The target is a YbjN domain-containing protein from Actinomycetota bacterium.

Target sequence: MSDGAALVQVWLDGIGVDAERLGPVDWSIRVPSAKRGIVAVAAHAGERTLEMRAFFMRGPDRAHQDVYLRALRKNLDMRHWRFAADDAGDLWMVAEAETAVLGADGLDGLLGLLSTYVDESFEGILRLGFEVPDGQGVGPPPGATNYASFDPRQRASS

Starting binder sequence: MKEKFKISPSITPEELREIKEEIAEEIAEKAKNGGPEYADLRGLVIAVKSKEALENLKKVWLKRL

A model of the two together, with the target as the first chain:
Amino acid sequence: MSDGAALVQVWLDGIGVDAERLGPVDWSIRVPSAKRGIVAVAAHAGERTLEMRAFFMRGPDRAHQDVYLRALRKNLDMRHWRFAADDAGDLWMVAEAETAVLGADGLDGLLGLLSTYVDESFEGILRLGFEVPDGQGVGPPPGATNYASFDPRQRASS
Amino acid sequence: MKEKFKISPSITPEELREIKEEIAEEIAEKAKNGGPEYADLRGLVIAVKSKEALENLKKVWLKRL
């Protein structure tokens, strides 16, 4: 077990976040978001870094260019986190931090930033990339968090 | 801390992908039946990098169901 991974576990215990250790250098972390519900973070400790990856939203049904441009433009305004798209076009948020300087307060801050950036971005991107009935606020249903089984149109009256 | 994090690295990247697909399909089936938070497991399954982490993820999430 690397020294970095032992520190990460101590930090997670100290901030009291809902985390599960999945292996010597791997965790799952559940981060609440008001607009999206639970955001599941996969954390991986490398030799000097903590890499975090969170699924944000499946690839859009429409307005693909506008959706990805919106995400790219948001990247200019975010610290530590960035939007990324995978081979399927699904959107993720990714961050990396150097474990030597992170600490419990730093990790807590990164997870709080994730929650904030998701809350700032989720509804706007959702309405742009998916058909949502006019006049409805869109939030995830209980127990759904924007994975393949989550369809915003079904929750919003489709 | 229990010694539950043994690594068993005897699989190929293709075998890992196949296991991920099987687990993702199981999660999708449970999400059709309702229940909290099955949907966020798919993202975690895609993101983890070893068979051991996948197996532990499955154990952890089955306890939450």
């Amino acid at each position: 077990m690397s020294d970095g991974a032992a520190l990460v576990q101590v930090w997670l215990d100290g901030i009291g976040v809902d985390a599960e250790r999945l292996g010597p250098v791997d965790w799952s972390i559940r981060v609440p978001s008001a607009k999206r519900g639970i955001v599941a973070v996969a954390a991986h400790a490398g030799e000097r870094t903590l890499e975090m990856r969170a699924f944000f939203m499946r690839g859009p049904d429409r307005a693909h260019q506008d959706v990805y441009l919106r995400a790219l433009r948001k990247n200019l305004d975010m610290r530590h986190w960035r939007f990324a798209a995978d081979d399927a076009g699904d959107l993720w948020m990714v961050a990396e931090a150097e474990t030597a300087v992170l600490g419990a307060d730093g990790l807590d801050g990164l997870l709080g930033l994730l929650s904030t950036y998701v809350d700032e971005s989720f509804e706007g991107i959702l309405r742009l990339g998916f058909e949502v009935p006019d006049g409805q606020g869109v939030g995830p249903p209980p127990g759904a968090t924007n994975y393949a089984s989550f369809d915003p149109r079904q929750r919003a009256s489709s | 801390m229990k010694e539950k994090f043994k690594i068993s690295p005897s699989i190929t990247p293709e075998e890992l992908r196949e296991i991920k697909e099987e687990i993702a399909e199981e999660i999708a089936e449970k999400a059709k039946n309702g229940g909290p938070e099955y949907a966020d497991l798919r993202g975690l399954v895609i993101a983890v990098k070893s068979k051991e982490a996948l197996e532990n993820l499955k154990k952890v999430w089955l306890k939450r169901l």

All structures here, and the direction of every change in binding, come from computation and have not been checked by measurement.

What does D40N do in the binder's second helix?

It ranks far better and becomes the baseline. The starting design has no reliable placement on the target, whereas Asn40 now hydrogen-bonds to the backbone of target Ile38 and rests against target Ala40, both in a strand. Asparagine is about the size of aspartate, but it is uncharged and can donate hydrogen bonds, which probably suits a spot so close to the target's backbone.

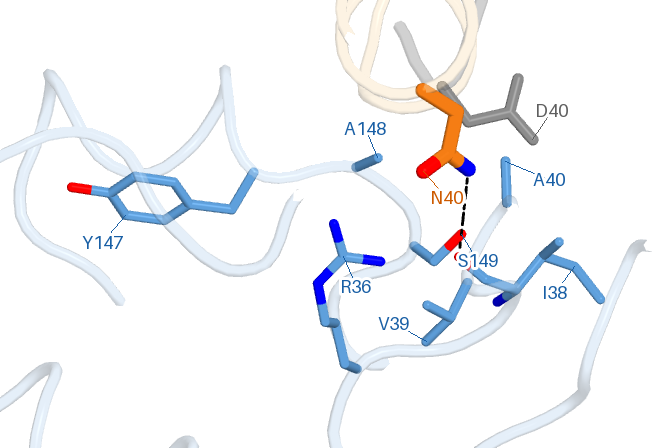
D40N near target Ile38, Val39 and Ala40, with the old side chain in gray, the new one in orange and target residues in blue. Each close-up shows one of several predicted models, with close polar atoms joined by dashes; the text counts only contacts that most of the models share.

What happens with A39V, one position earlier?

The substitution is predicted to be tolerated, with no real change in rank, so the baseline stays. Binder Ala39 lies against target Tyr147, while valine meets target Phe55 instead. Trading one aromatic partner for another seems to gain nothing.

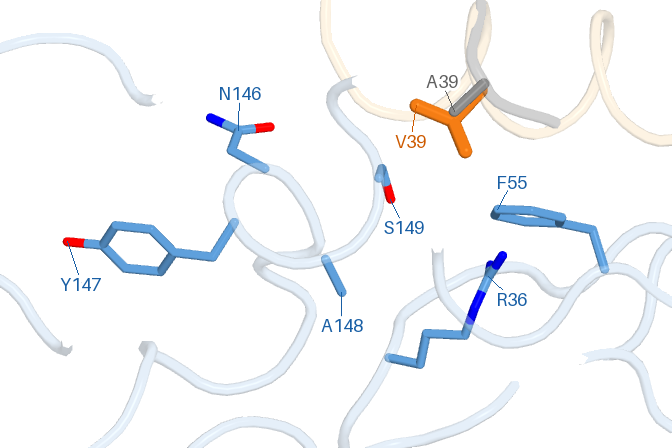
A39V with target Phe55 and Tyr147.

How does the binder respond to L44A + R64A?

It ranks far worse. In the baseline, binder Leu44 covers target Ser28, Ala40 and Ala42, while Arg64 in the third helix forms salt bridges with target Asp18 and Glu20, despite lying near the like charge of target Arg30. With both cut to alanine, the model cannot place the binder reliably. Lost nonpolar cover or lost charge pairing could be responsible.

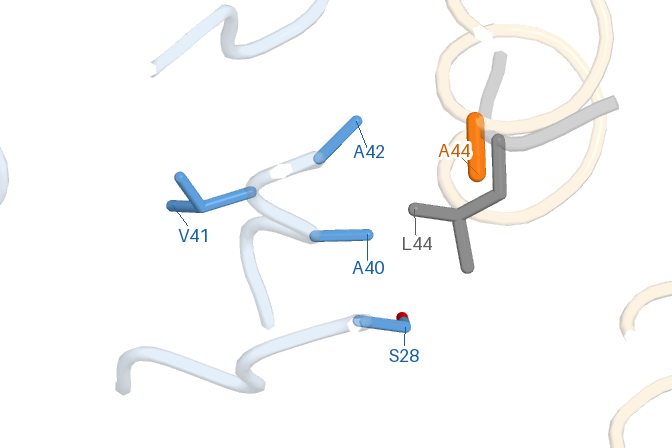
L44A with target Ser28, Ala40 and Ala42.

And what about L44Y alone?

This is predicted to weaken binding greatly, and the binder's position again becomes uncertain. Target Ser28, Ala40 and Ala42 have small side chains that binder Leu44 can settle over. Tyrosine's long, rigid ring and polar tip probably fit this patch poorly.

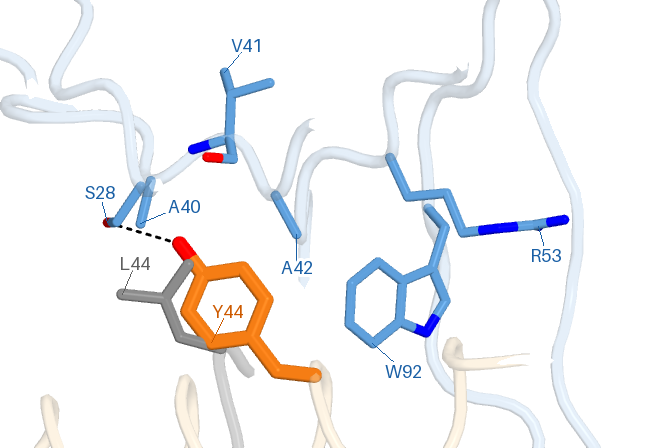
L44Y with target Ser28, Ala40, Ala42 and Trp92.

What comes of placing leucines with P36L + A53L + N56L?

The step is predicted to be highly damaging, with no dependable complex. Beforehand, binder Pro36 only grazes target Thr145, Ala53 sits against target Asp26, and Asn56 touches target Leu22 and hydrogen-bonds to its backbone. Leucine could crowd the aspartate from position 53 and cannot make the side-chain hydrogen bond at 56, but neither explanation is tested alone.

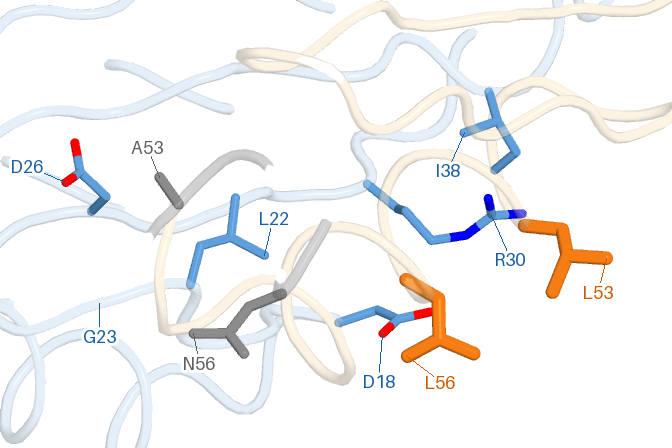
A53L and N56L laid onto the earlier design's pose, near target Leu22 and Asp26.

How does A47F fare in the second helix?

It ranks far worse. Binder Ala47 fits against target Trp92, and with phenylalanine the predicted arrangement is no longer trustworthy. Aromatic rings often pair well, but the helix may already be too close to the tryptophan to admit another ring.

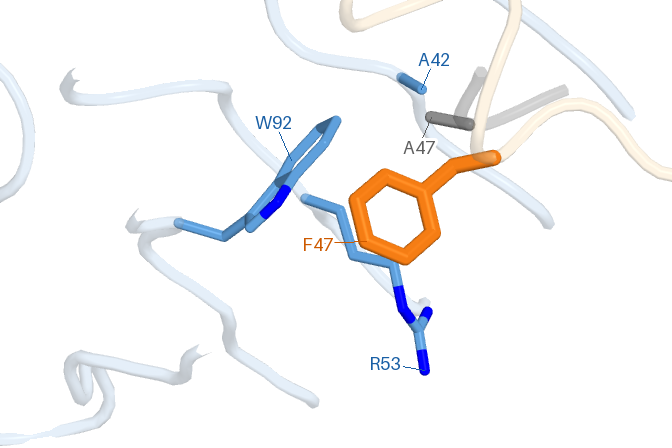
A47F with target Ala42, Arg53 and Trp92.

What is the effect of N40V + V48A?

The variant is expected to be a much weaker binder, and it finds no well-defined position. Valine cannot reproduce the hydrogen bond from binder Asn40 to the backbone of target Ile38. Binder Val48, in a loop, only brushes target Leu22, so position 40 is the likelier cause, although Val48 might also support the binder's fold.

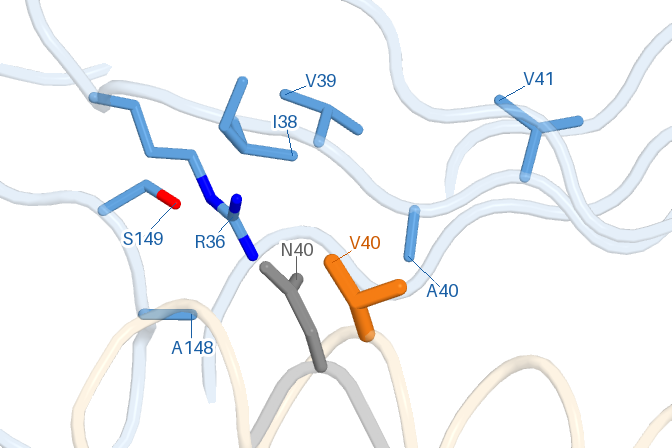
N40V laid onto the earlier design's pose, near target Ile38, Val39 and Ala40.

Where does I19T + A31G + N56K leave the design?

It ranks better, and all three substitutions enter the baseline. Binder position 19, in the first helix, has no lasting target contact either way, and glycine at loop position 31 gives up only a faint touch on target Asn146. Lys56 stays against target Leu22 but hydrogen-bonds to the backbone of target Arg21 instead of that of Leu22.

The binder also shifts. Its Ser50 gains a hydrogen bond to target Asp26, while its Val60 leaves target Glu20 and its Arg64 loses the salt bridges to target Asp18 and Glu20. Those bridges therefore look dispensable, though no single substitution can be credited with the gain.

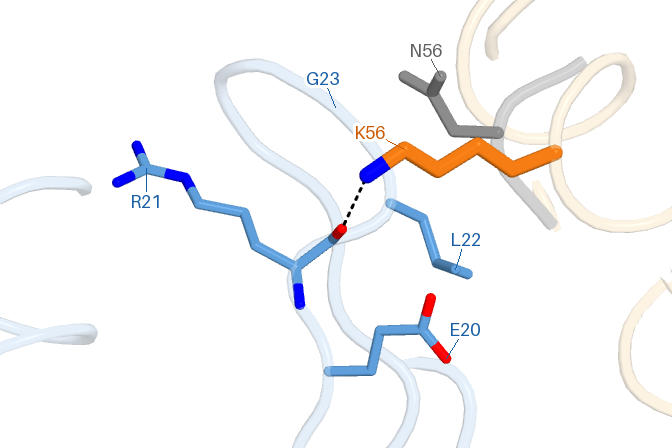
N56K with target Glu20, Arg21 and Leu22.

What follows from N33D + R42K + K56N?

This step is predicted to weaken binding. Binder loop position 33 loses a marginal contact with target Asn146. Lys42 keeps arginine's salt bridge to target Asp90 but not its contact with target Tyr147, and Asn56 returns to the backbone of target Leu22.

As the binder moves, its Asn40 adds contacts with target Val39 and Ala40, and its Val60 regains target Glu20. However, its Ala39 leaves target Thr145 and its Ser50 loses the bond to target Asp26. The losses apparently outweigh the gains.

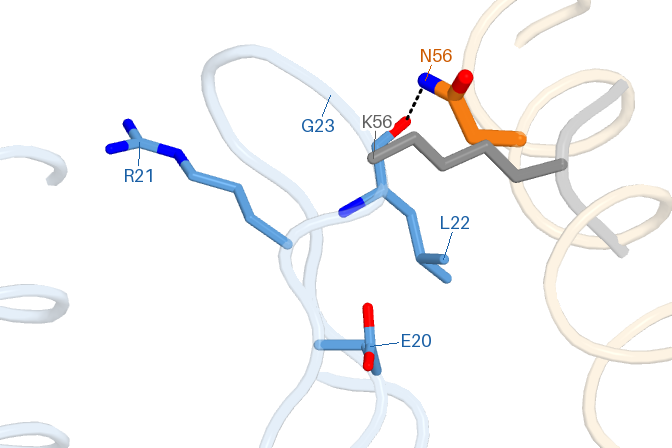
K56N with target Glu20, Arg21 and Leu22.

How does K32Q + N40I + E52L compare with the baseline?

It ranks far worse, and its placement is unreliable. In the baseline, binder Lys32 lies against target Ala148 and hydrogen-bonds through its own backbone to target Asn146, while binder Glu52 rests on target Pro24. Binder Asn40 by now bonds to target Arg36 as well as the Ile38 backbone. Isoleucine cannot do either with its side chain, a plausible but unisolated cause.

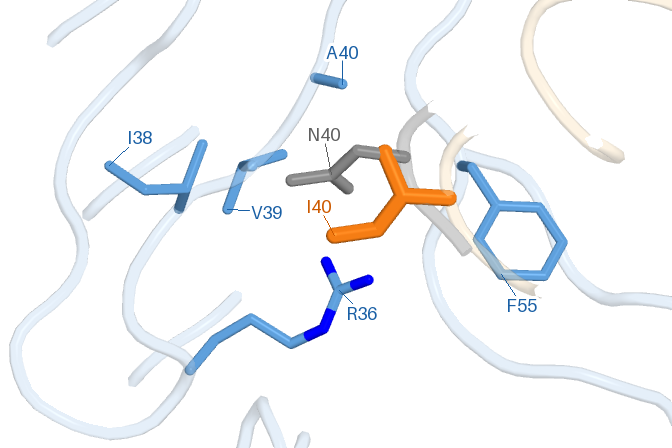
N40I with target Arg36, Ile38 and Ala40.

What does the model make of N33I + E52D + L57A?

The combination is predicted to be very damaging, leaving no credible docking. Binder Asn33 has little contact with target Asn146 to lose, but Glu52 and Leu57 in the third helix lie against target Pro24 and Leu22, respectively. Shortening both may leave this nonpolar stretch poorly covered.

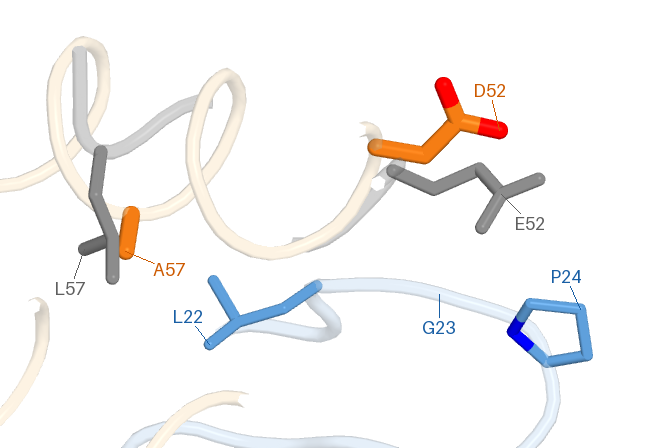
E52D and L57A with target Leu22, Gly23 and Pro24.

What happens when R42Y + K56Q replaces two positive charges?

The result is expected to be a weaker binder. Binder Tyr42 reaches target Phe55, Phe150 and Pro152, but gives up arginine's salt bridge to target Asp90 and its contact with target Tyr147. Binder Gln56 still touches target Leu22, without the bond to the Arg21 backbone.

Elsewhere, binder Asn40 gains contacts with target Val39 and Ala40, binder Ser50 loses target Asp26, and binder Arg64 approaches the like charge of target Arg30. The added ring contacts do not seem to repay the lost polar ones.

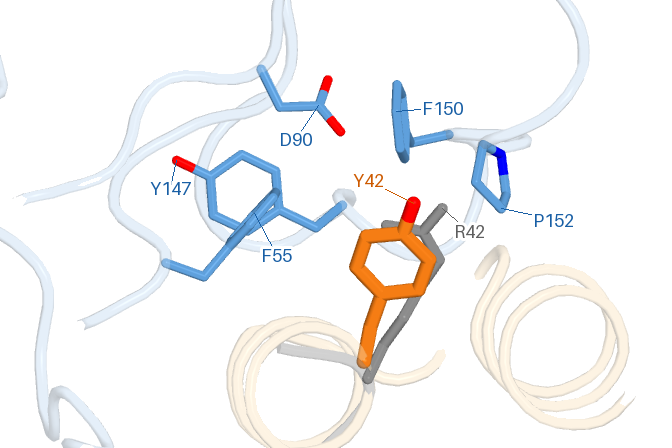
R42Y with target Phe55, Asp90, Phe150 and Pro152.

How does A39G + N40Q + K49I turn out?

It ranks far worse, and no binding arrangement stands out. In this baseline, binder Ala39 nestles among target Phe55, Thr145 and Tyr147, with a backbone hydrogen bond to the last. Binder Lys49, in a loop, lies along target His44 and pairs with target Glu51. Glycine removes a methyl group and can loosen a helix, glutamine may overreach Asn40's partners, and isoleucine cannot form the salt bridge. Any of these could matter.

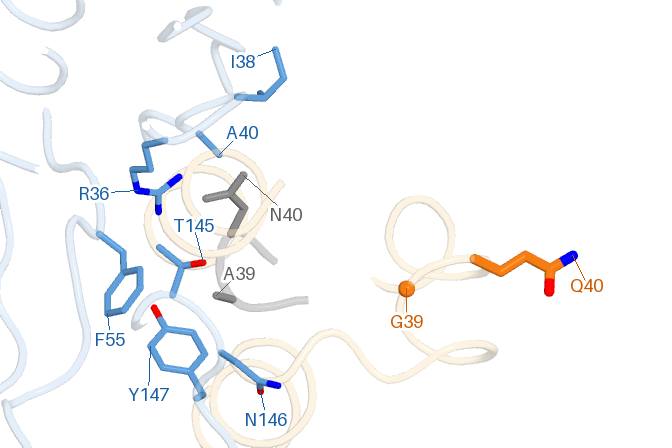
N40Q and A39G laid onto the earlier design's pose, near target Arg36, Ile38, Phe55 and Tyr147.

What is the result of E37D + A47M + L57I?

It is predicted to weaken binding sharply, leaving the complex poorly defined. Aspartate keeps the charge of binder Glu37 but may fall short of its salt-bridge partner, target Arg30. Methionine adds bulk where binder Ala47 meets target Trp92, recalling the phenylalanine step. Isoleucine reshapes binder Leu57's contact with target Leu22. Even similar side chains may differ too much in geometry, though the effects cannot be separated.

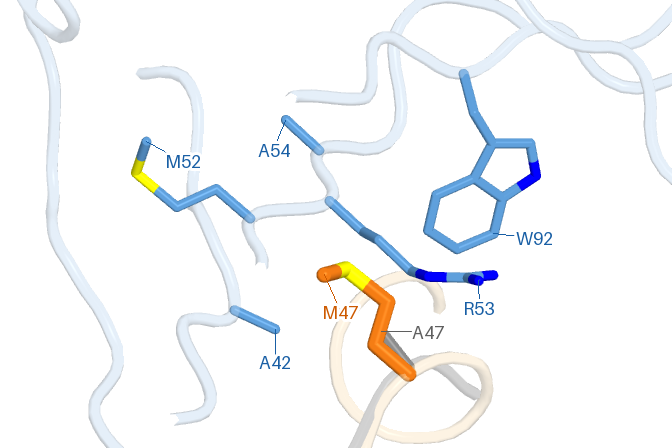
A47M laid onto the earlier design's pose, near target Arg53 and Trp92.

What does reversing charges with K32E + E52R do?

The design ranks far worse. Binder Glu32 only skims target Asn146 and Ser149, losing Lys32's backbone hydrogen bond to Asn146 and its contact with target Ala148. Binder Arg52 keeps target Pro24 and adds Gly23. The binder shifts, so its Asn40 gains a bond to the backbone of target Ala40 and its Ala39 leaves target Thr145. A looser hold around target Asn146 may contribute, but these contacts do not fully explain so large a drop.

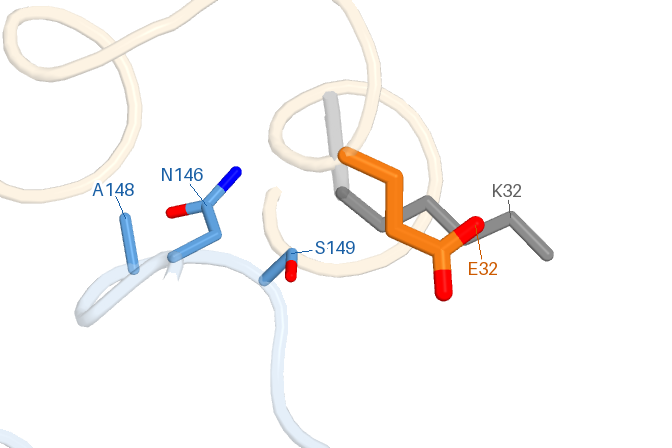
K32E with target Asn146, Ala148 and Ser149.

How does P36L + S50T fare?

It is predicted to be advantageous, and both substitutions join the baseline. Where binder Pro36 scarcely reaches target Thr145, leucine lies against target Arg36, Gly37 and Ile38, where a loop runs into a strand. Binder Thr50 preserves serine's hydrogen bond to target Asp26. The broader leucine contact is a plausible source of the gain, although threonine may help too. P36L also appeared in the earlier leucine step, which suggests that its companions there were the problem.

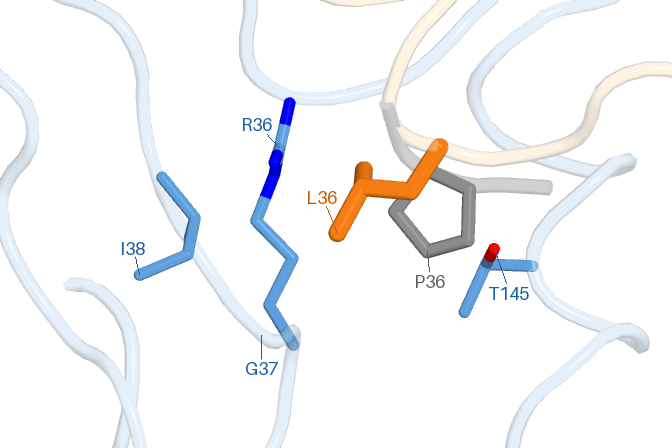
P36L with target Arg36, Gly37, Ile38 and Thr145.

What comes of A39G + A53S?

The variant is expected to be a far weaker binder, with no secure placement. Binder Ala39 now makes only light contact with target Phe55, while binder Ala53 fits against target Leu22 and Asp26. Serine puts a hydroxyl into that close contact, and both replacements favor helices less than alanine does. The cost may therefore lie in the binder's shape as well as at the interface.

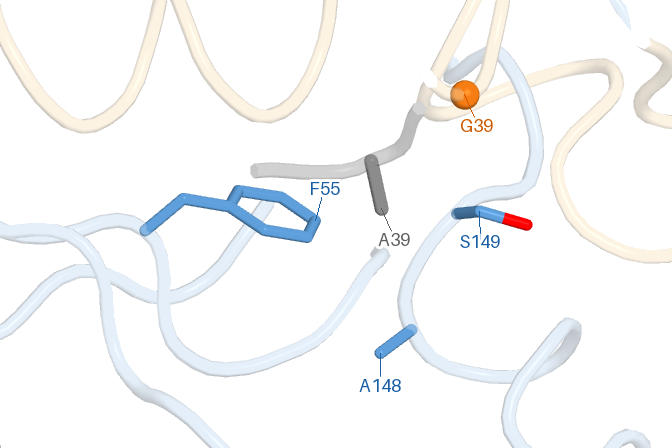
A39G laid onto the earlier design's pose, near target Phe55, Ala148 and Ser149.

And how does R42F + K49R compare?

It ranks far worse, and the model cannot settle on a position for it. Phenylalanine cannot keep binder Arg42's salt bridge to target Asp90. Arginine preserves the charge of binder Lys49, but its broader tip may fit less well by target His44 and Glu51. The blame could fall on either substitution or both.

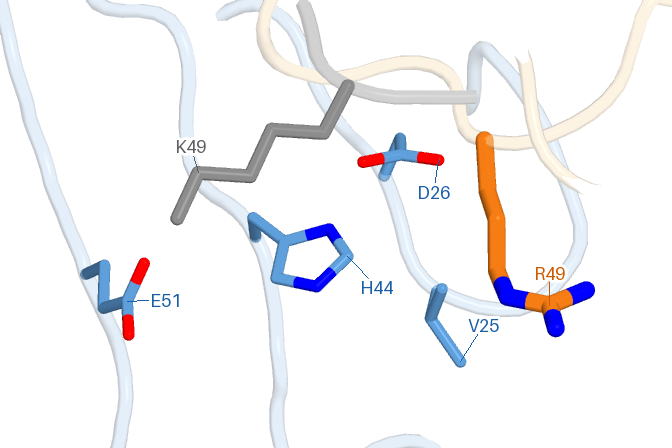
K49R laid onto the earlier design's pose, near target His44 and Glu51.

The best design overall carries I19T + A31G + P36L + D40N + S50T + N56K. It ranks far better than the start, and its interface is predicted with confidence.

Final binder sequence: MKEKFKISPSITPEELRETKEEIAEEIAEKGKNGGLEYANLRGLVIAVKTKEALEKLKKVWLKRL

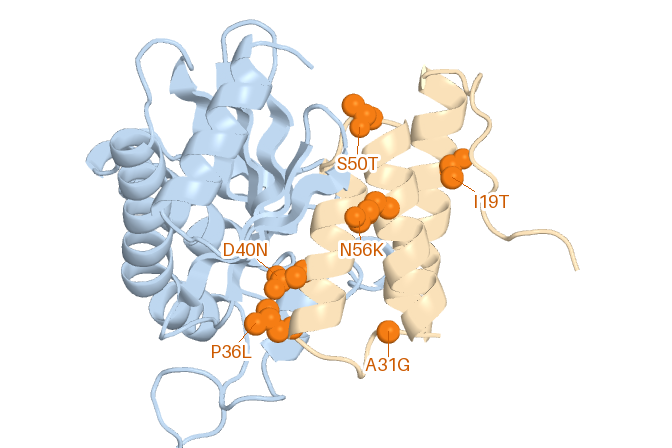
The whole final complex, with the target in pale blue, the binder in pale orange and side chains that differ from the start as orange spheres.

What, then, does this target want from a binder?

The predictions favor an interface carried by the binder's second and third helices and the loop between them. The clearest preference is for a short, neutral amide at binder position 40, bonding to target Arg36 and the Ile38 backbone. Nonpolar cover comes from binder Leu36 on target residues 36 to 38, Leu44 over target Ser28, Ala40 and Ala42, Ile46 on target Trp92, and Leu57 on target Leu22. Small alanines appear to suit binder position 47, against target Arg53 and Trp92, and position 53, against target Leu22 and Asp26.

Around these, the favored design matches charges: binder Glu37 with target Arg30, binder Arg42 with target Asp90, binder Lys49 with target Glu51, and binder Lys56, in the final model, with target Glu20. A hydroxyl at binder position 50 bonds to target Asp26, and binder Glu52 rests on target Pro24.

The predictions argue most directly against aspartate at binder position 40, tyrosine at 44 and phenylalanine at 47. From combined substitutions only, and so less firmly, they also discourage glycine at 39, nonpolar or longer side chains at 40, shortening 44 or 57, replacing Ala53, reversing the charges at 32 and 52, and giving up the salt bridges of the final design.